Scientist: The target is a GNAT family acetyltransferase from Amedibacillus dolichus: MKTNQSQKWGFSMKELTLEEFDAMFQIMQESFPITEMRTYKEQKRLFEREDYHVYGFYEQNQLIGFLAIYEEKNFTFIEHFALTSAVRGKGYGSRILQQFISTLKKPSIFEVEYPTTEIARRRIRLYQRLGAKLFDEIDYAMPPLHQEHEPLPLYLMTFNKQLQEVDVVDMIPDIYKYVYRVEFTWKGNK

The starting binder is a nanobody: QVQLVETGGGLVQPGGSLRLSCTASGFLIIYAYMNWVRQAPGKGLEWLSSISGFLGIITYADSVKGRFTISRDNAKNTLYLQMNSLQPDDTAVYFCARSRARSIGGDFRYWGQGTQVTVSS

Backbone model:
Amino acid sequence: MKTNQSQKWGFSMKELTLEEFDAMFQIMQESFPITEMRTYKEQKRLFEREDYHVYGFYEQNQLIGFLAIYEEKNFTFIEHFALTSAVRGKGYGSRILQQFISTLKKPSIFEVEYPTTEIARRRIRLYQRLGAKLFDEIDYAMPPLHQEHEPLPLYLMTFNKQLQEVDVVDMIPDIYKYVYRVEFTWKGNK
Amino acid sequence: QVQLVETGGGLVQPGGSLRLSCTASGFLIIYAYMNWVRQAPGKGLEWLSSISGFLGIITYADSVKGRFTISRDNAKNTLYLQMNSLQPDDTAVYFCARSRARSIGGDFRYWGQGTQVTVSS
């Protein structure tokens, strides 16, 4: 029974609202470098977007992590996934992702750091064990979240192994336009 | 599926110029790390130049810097190599090749058939 599987892991999932924003943002500040996050005000304003959804994960009524996505016409973009330091390294990450993947109706797409550190390599291996496919031949960059920063080179991954490079590349203009809300006009655009 | 087709080679006199083209299909070069590589008769492969995908960062081997210019037309999905001041030791088969992102000079997964450039009096 699917309910028994959720009880076995001891956590619950719900979509967050602005009431939970401060708790979510605190986890975000502890989890991501400044180049991969927005200011408090900018991040809070995303909750006004109809395509932006944040799911909180709770154990014993405590928020232990969150997963933030954009639901677009042809894909789900997974932007942030973070756990509190108290539960890191205890297997929660893979369990939460497995539950979330089972709910997906559209192809997923997400960004990962290049595997130049042991932590980045472990994350890619974790996602691959969960069925993700890496596109390390696509030279992609995340748009800078702050005007003074450079674009951030990242790899793309999907939990939908049937996707080919052409499918992922076809999503990139929509990622820029609908997720990041930027024109494709910075230095590499000719 | 993935295809790279080089054109524009030929016979040219020393001091002359040629422009090579490489049309890609099966992927978009704006999101690819693209390279020019050559192989002289009886010799190994020599990397010449790269242009990164989205950022468009260009690098050159010292042997061609100042004489060769890499460029692209993203709308035509075509990579170019403008070669000036050609000398007999530039005689080679020239290939365009795609590498992994941020991997310069060694790990070329996709290649074209090559185009012959001959520099001779």
């Amino acid at each position: 029974m699917k309910t028994n599987q959720s009880q076995k892991w001891g956590f619950s999932m719900k979509e967050l609202t602005l009431e939970e924003f401060d708790a979510m943002f605190q986890i975000m500040q502890e989890s991501f470098p400044i180049t991969e996050m927005r200011t408090y005000k900018e991040q809070k304003r995303l909750f006004e977007r109809e395509d932006y959804h944040v799911y909180g994960f709770y154990e014993q009524n405590q928020l232990i992590g969150f997963l933030a996505i954009y639901e677009e016409k042809n894909f789900t973009f997974i932007e942030h996934f973070a756990l509190t330091s108290a539960v890191r390294g205890k297997g929660y990450g893979s369990r939460i992702l497995q539950q979330f993947i089972s709910t997906l109706k559209k192809p997923s797409i997400f960004e990962v750091e290049y595997p130049t550190t042991e932590i980045a390599r472990r994350r890619i291996r974790l996602y691959q064990r969960l069925g993700a496919k890496l596109f390390d031949e696509i030279d992609y960059a995340m748009p800078p979240l702050h005007q003074e920063h450079e674009p951030l080179p990242l790899y793309l991954m999907t939990f939908n192994k049937q996707l080919q490079e052409v499918d992922v590349v076809d999503m990139i203009p929509d990622i820029y336009k609908y997720v990041y809300r930027v024109e494709f006009t910075w230095k590499g655009n000719k | 599926q993935v295809q790279l087709v080089e054109t524009g080679g030929g016979l040219v006199q020393p001091g002359g110029s040629l422009r090579l083209s490489c049309t890609a299909s099966g992927f978009l070069i704006i999101y690819a790390y693209m390279n020019w590589v050559r192989q002289a008769p009886g010799k190994g492969l020599e990397w010449l130049s790269s242009i990164s995908g989205f950022l468009g960062i260009i690098t050159y081997a010292d042997s061609v810097k100042g004489r060769f210019t890499i460029s692209r037309d993203n709308a035509k999905n075509t990579l170019y190599l403008q070669m000036n001041s050609l000398q007999p030791d530039d005689t080679a088969v020239y290939f365009c090749a795609r590498s992994r992102a941020r991997s310069i000079g060694g790990d070329f997964r996709y290649w074209g058939q090559g185009t012959q450039v001959t520099v001779s009096s």

Colleague: All structures and binding effects here are computed predictions rather than measurements.

Scientist: Numbering each chain sequentially, the first trial is L28S+F54N, in the binder's CDR1 and CDR2. Neither original residue has reliably modelled contacts. Might this variant bind more poorly?

Colleague: Yes, poorer binding is expected. Neither design docks convincingly, so the cause is unclear.

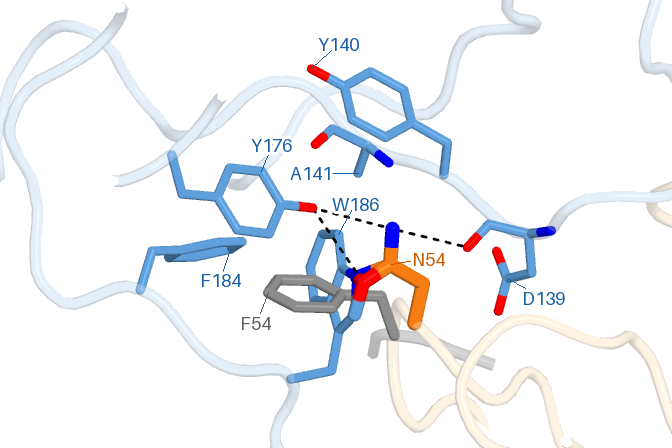
F54N with target Y140, Y176 and F184; close-ups show old side chains in gray, new ones in orange and target residues in blue. In every panel, a dashed line is a polar contact in that particular model; the description keeps to bonds found in a majority of the models.

Scientist: How does R100H, at a similarly unplaced CDR3 arginine, affect recognition of the target?

Colleague: Predicted recognition suffers, again without a dependable structure to explain it.

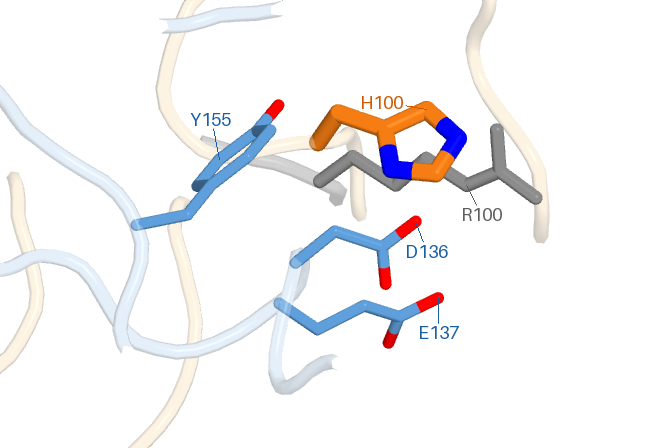
R100H with target D136, E137 and Y155.

Scientist: The partners of Y31 in CDR1 are also uncertain. Does Y31R reduce affinity?

Colleague: Yes, computed affinity seems to decrease. The binder's placement remains unresolved.

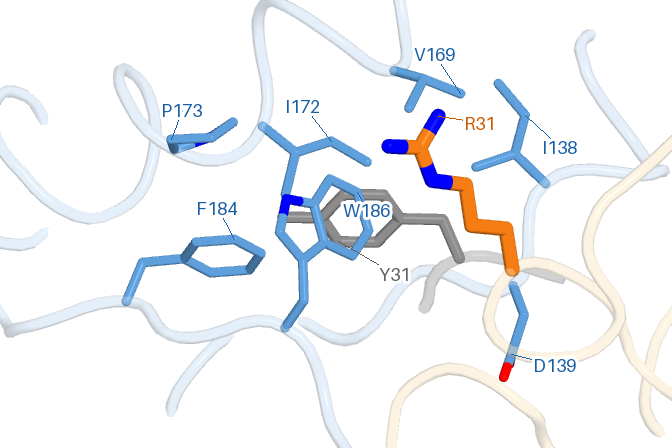
Y31R with target V169, I172 and F184.

Scientist: Might Y33R, replacing another CDR1 tyrosine with undefined contacts, weaken binding?

Colleague: No; it is predicted to bind far better, and becomes the parent sequence. R33 only grazes target D139, so direct contact hardly explains the gain. Its positive charge may suit the acidic loop carrying target D136, E137 and D139.

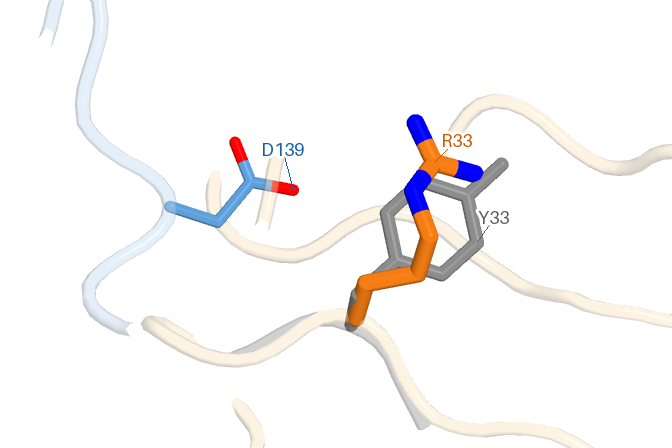
Y33R with target D139.

Scientist: Binder F54 now rests against target Y176, F184, T185 and W186, with a backbone hydrogen bond to K187. Could you help me understand the effect of F54L?

Colleague: Modelled recognition improves, and the swap is kept. L54 lies against target Y140 and F184. It has fewer partners, so perhaps a smaller aliphatic group simply fits better among these rings.

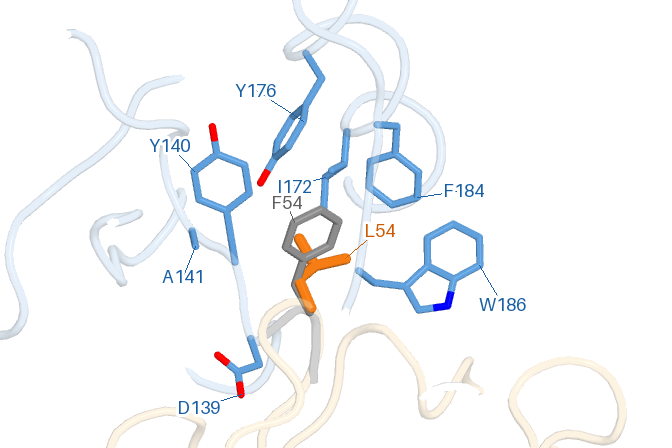
F54L with target Y140, Y176, F184 and W186.

Scientist: In CDR2, the backbone of G53 hydrogen-bonds to target D139. Does G53D lower affinity?

Colleague: Yes, predicted affinity falls sharply, and the binder no longer has a reliable placement. There may be little room for a side chain, and a carboxylate could also repel target D139.

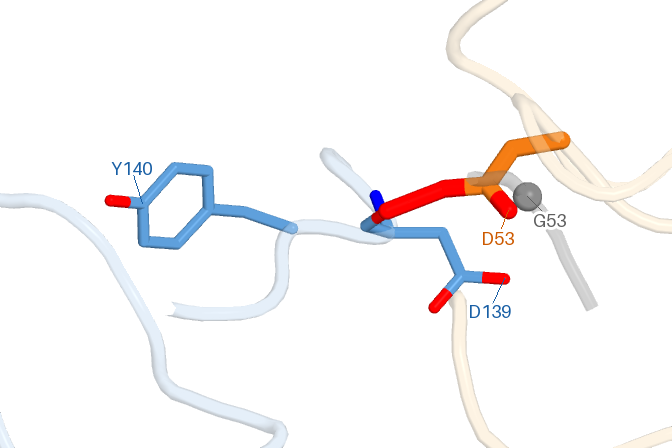
G53D with target D139 and Y140.

Scientist: Binder Y31 pairs backbones with target D139 and touches V169, I172 and F184. Might Y31M bind more poorly?

Colleague: Yes, poorer binding is expected. Methionine keeps the backbone bond and target V169, but trades I172 and F184 for W186. Although binder N74 gains a hydrogen bond to target K187, a flexible chain probably fills this hydrophobic patch less well than a ring.

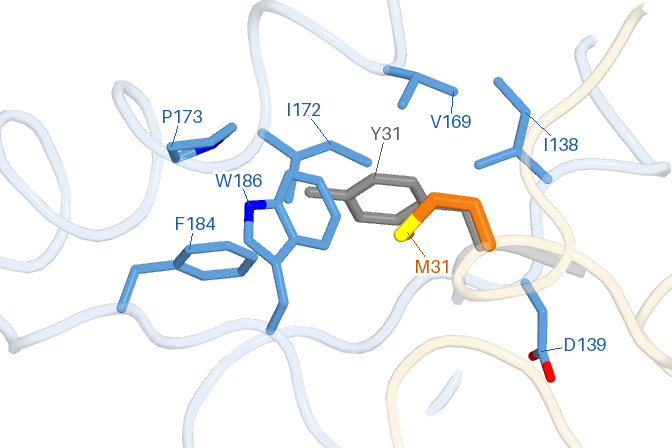
Y31M with target V169, I172, F184 and W186.

Scientist: A101 in CDR3 shares a backbone hydrogen bond with target D136 and sits against D139. What does A101S do to recognition?

Colleague: It suffers greatly in the prediction. S101 holds no stable contact, binder R98 stops packing against target E137, and binder R100 loses its packing and salt bridge with target D136. Binder L54 gains target Y176, but the hydroxyl seems to unsettle CDR3.

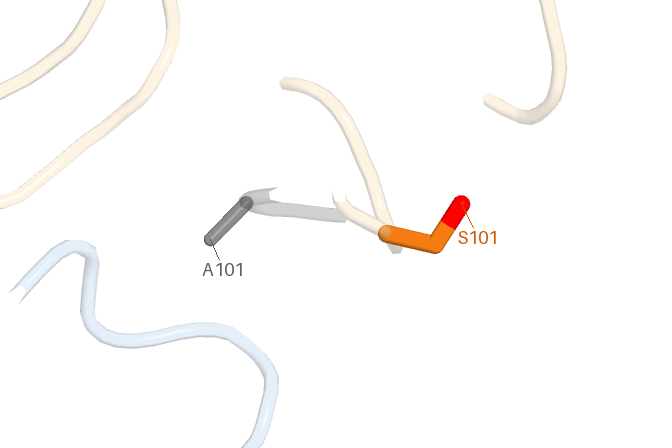
A101S, with the old binder superimposed on the new pose and no target residue near enough to draw.

Scientist: Binder Y31 covers its hydrophobic patch, while L55 in CDR2 meets target A141, P151 and P153. Does Y31F+L55F reduce affinity?

Colleague: Yes, computed affinity decreases. F31 retains tyrosine's contacts, but F55 loses target P153, and binder L54 loses target Y140. Extra bulk may shift CDR2, though this trial cannot separate the swaps.

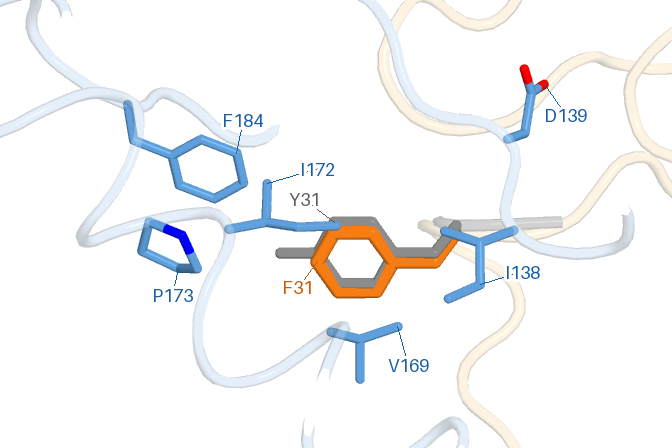
Y31F with target D139, V169, I172 and F184.

Scientist: I30 in CDR1 leans on target W186, and binder L54 on target Y140 and F184. Might I30G+L54I bind more poorly?

Colleague: No; better binding is predicted, and both swaps enter the parent sequence. The G30 backbone hydrogen-bonds to target W186. I54 keeps leucine's partners, adds target I172, and forms backbone bonds with D139 and K187. Binder Y31 also reaches target W186, while binder R109 loses its salt bridge to target D136. Glycine's flexibility and isoleucine's branching may seat the loops more closely, but neither can be credited alone.

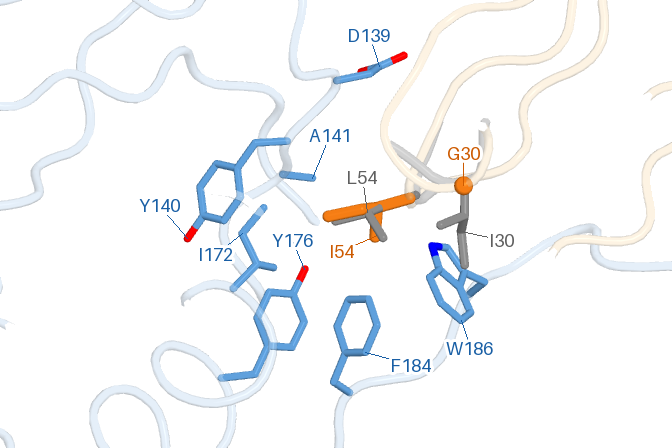
I30G+L54I with target D139, Y140, I172, F184 and W186.

Scientist: R98 in CDR3 lies against target E137, hydrogen-bonds to its backbone and forms a salt bridge with E165. How does R98N affect recognition?

Colleague: Predicted recognition suffers. N98 only brushes target E137, presumably being too short and lacking the charge to engage both glutamates. New hydrogen bonds elsewhere, to target N189 and Y155, apparently do not compensate.

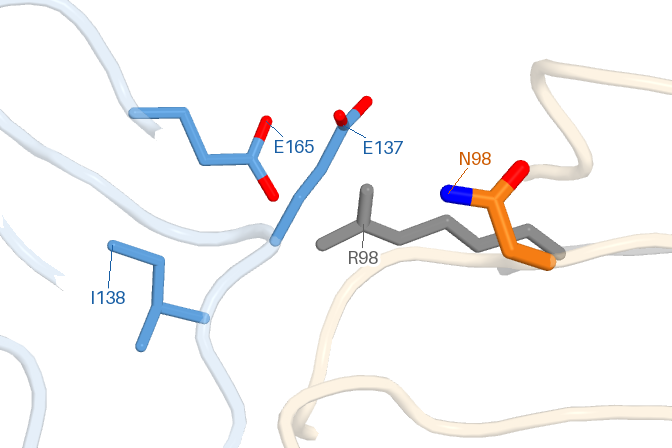
R98N with target E137, I138 and E165.

Scientist: Does G53Y, at the glycine bonded to target D139, reduce affinity?

Colleague: Yes, modelled affinity drops steeply. Y53 keeps that bond and touches target W186, but binder I54 loses target I172 and both backbone-to-backbone bonds, despite other bonds forming to D139. As with aspartate, adding a side chain seems to disturb CDR2.

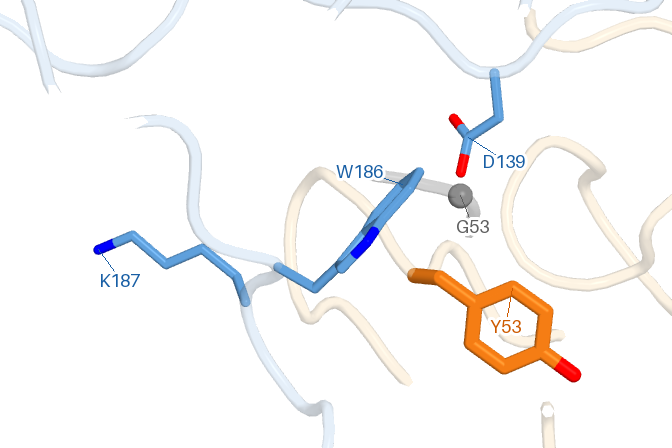
G53Y with target D139, W186 and K187.

Scientist: R102 in CDR3 contacts target Y114 and Y155. Might R102S be expected to bind more poorly?

Colleague: No; the prediction is better binding, so the swap is kept. Serine touches both tyrosines and adds a hydrogen bond to target Y155. Binder R109 replaces R100 in a salt bridge with target D136, and binder Y110 gains packing and a hydrogen bond with target E137. A small polar residue may let CDR3 settle more favorably.

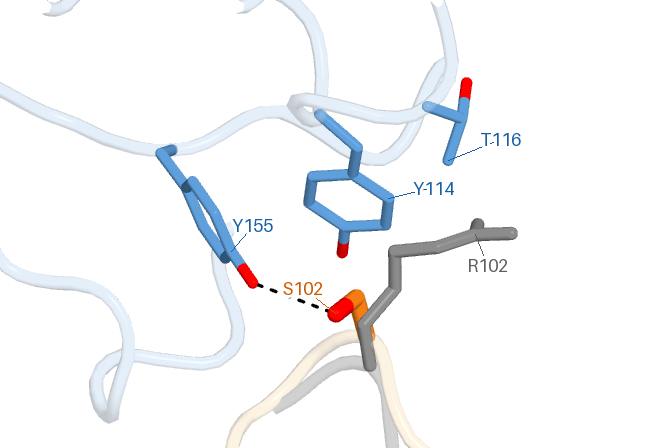
R102S with target Y114, T116 and Y155.

Scientist: In this parent sequence, A101 still bonds to target D136 and touches D139. What is the effect of A101S here?

Colleague: Computed recognition suffers. Serine keeps those contacts, touches target Y155 and adds hydrogen bonds to the backbone of D136, I138 and D139. Binder R100 regains its salt bridge, but binder Y110 loses target E137. In both trials of this swap, the hydroxyl appears to cost contacts elsewhere in CDR3.

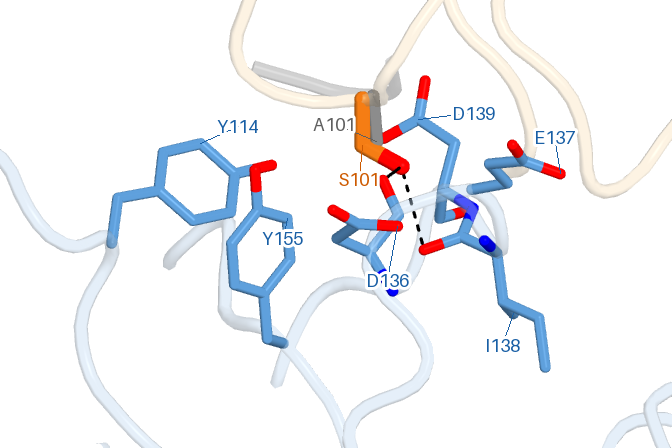
A101S with target D136, I138, D139 and Y155.

Scientist: Besides its backbone bond, binder Y31 now spans target V169, I172, F184 and W186. Does Y31V reduce affinity?

Colleague: Yes, predicted affinity decreases. Valine keeps the bond but, like methionine, misses target I172 and F184. Binder G30 and I54 also lose their respective bonds to target W186 and K187. Despite some new contacts nearby, valine is probably too small for this patch.

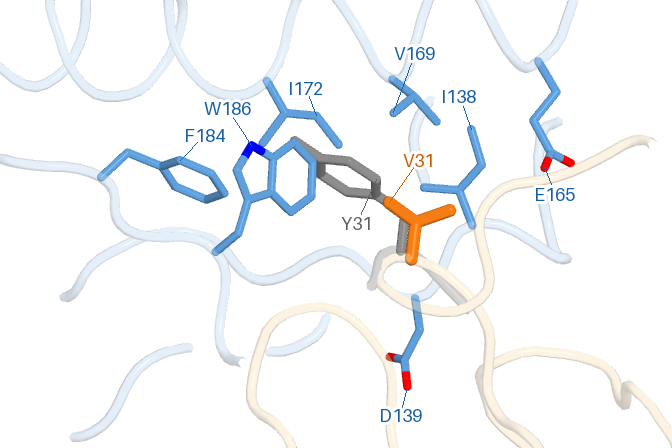
Y31V with target V169, I172, F184 and W186.

Scientist: Which design ranks highest overall?

Colleague: Relative to the start, it carries I30G+Y33R+F54I+R102S. Its interface is confidently modelled, and it is predicted to bind far better: QVQLVETGGGLVQPGGSLRLSCTASGFLIGYARMNWVRQAPGKGLEWLSSISGILGIITYADSVKGRFTISRDNAKNTLYLQMNSLQPDDTAVYFCARSRASSIGGDFRYWGQGTQVTVSS

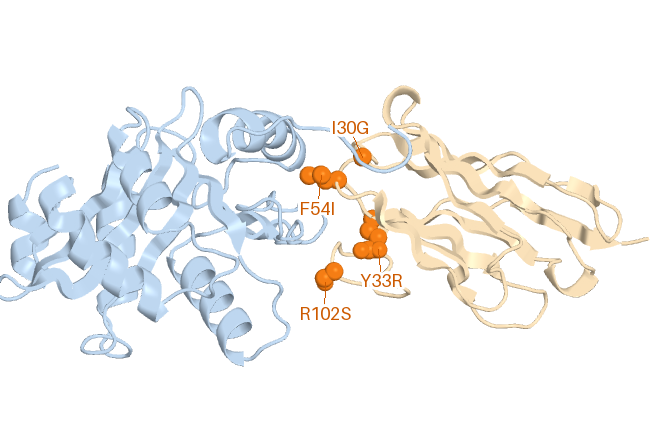
The final complex, with the target pale blue, the binder pale orange and side chains differing from the start as orange spheres.

Scientist: What does this target want from a binder?

Colleague: The predictions favor tyrosine at binder position 31 and isoleucine at 54 against the hydrophobic surface around target I172 and F184, both pairing backbones with D139. Binder G30 and L55 accompany them, though neither position is varied alone. For the target's acidic residues, they favor arginine at binder positions 33 and 98, supported by R109 and Y110. Serine at 102 suits the target's Y114 and Y155.

They disfavor methionine or valine at binder position 31, asparagine at 98, aspartate or tyrosine in place of G53, and serine in place of A101. Those last two positions seem best kept small, even when a larger residue offers extra contacts.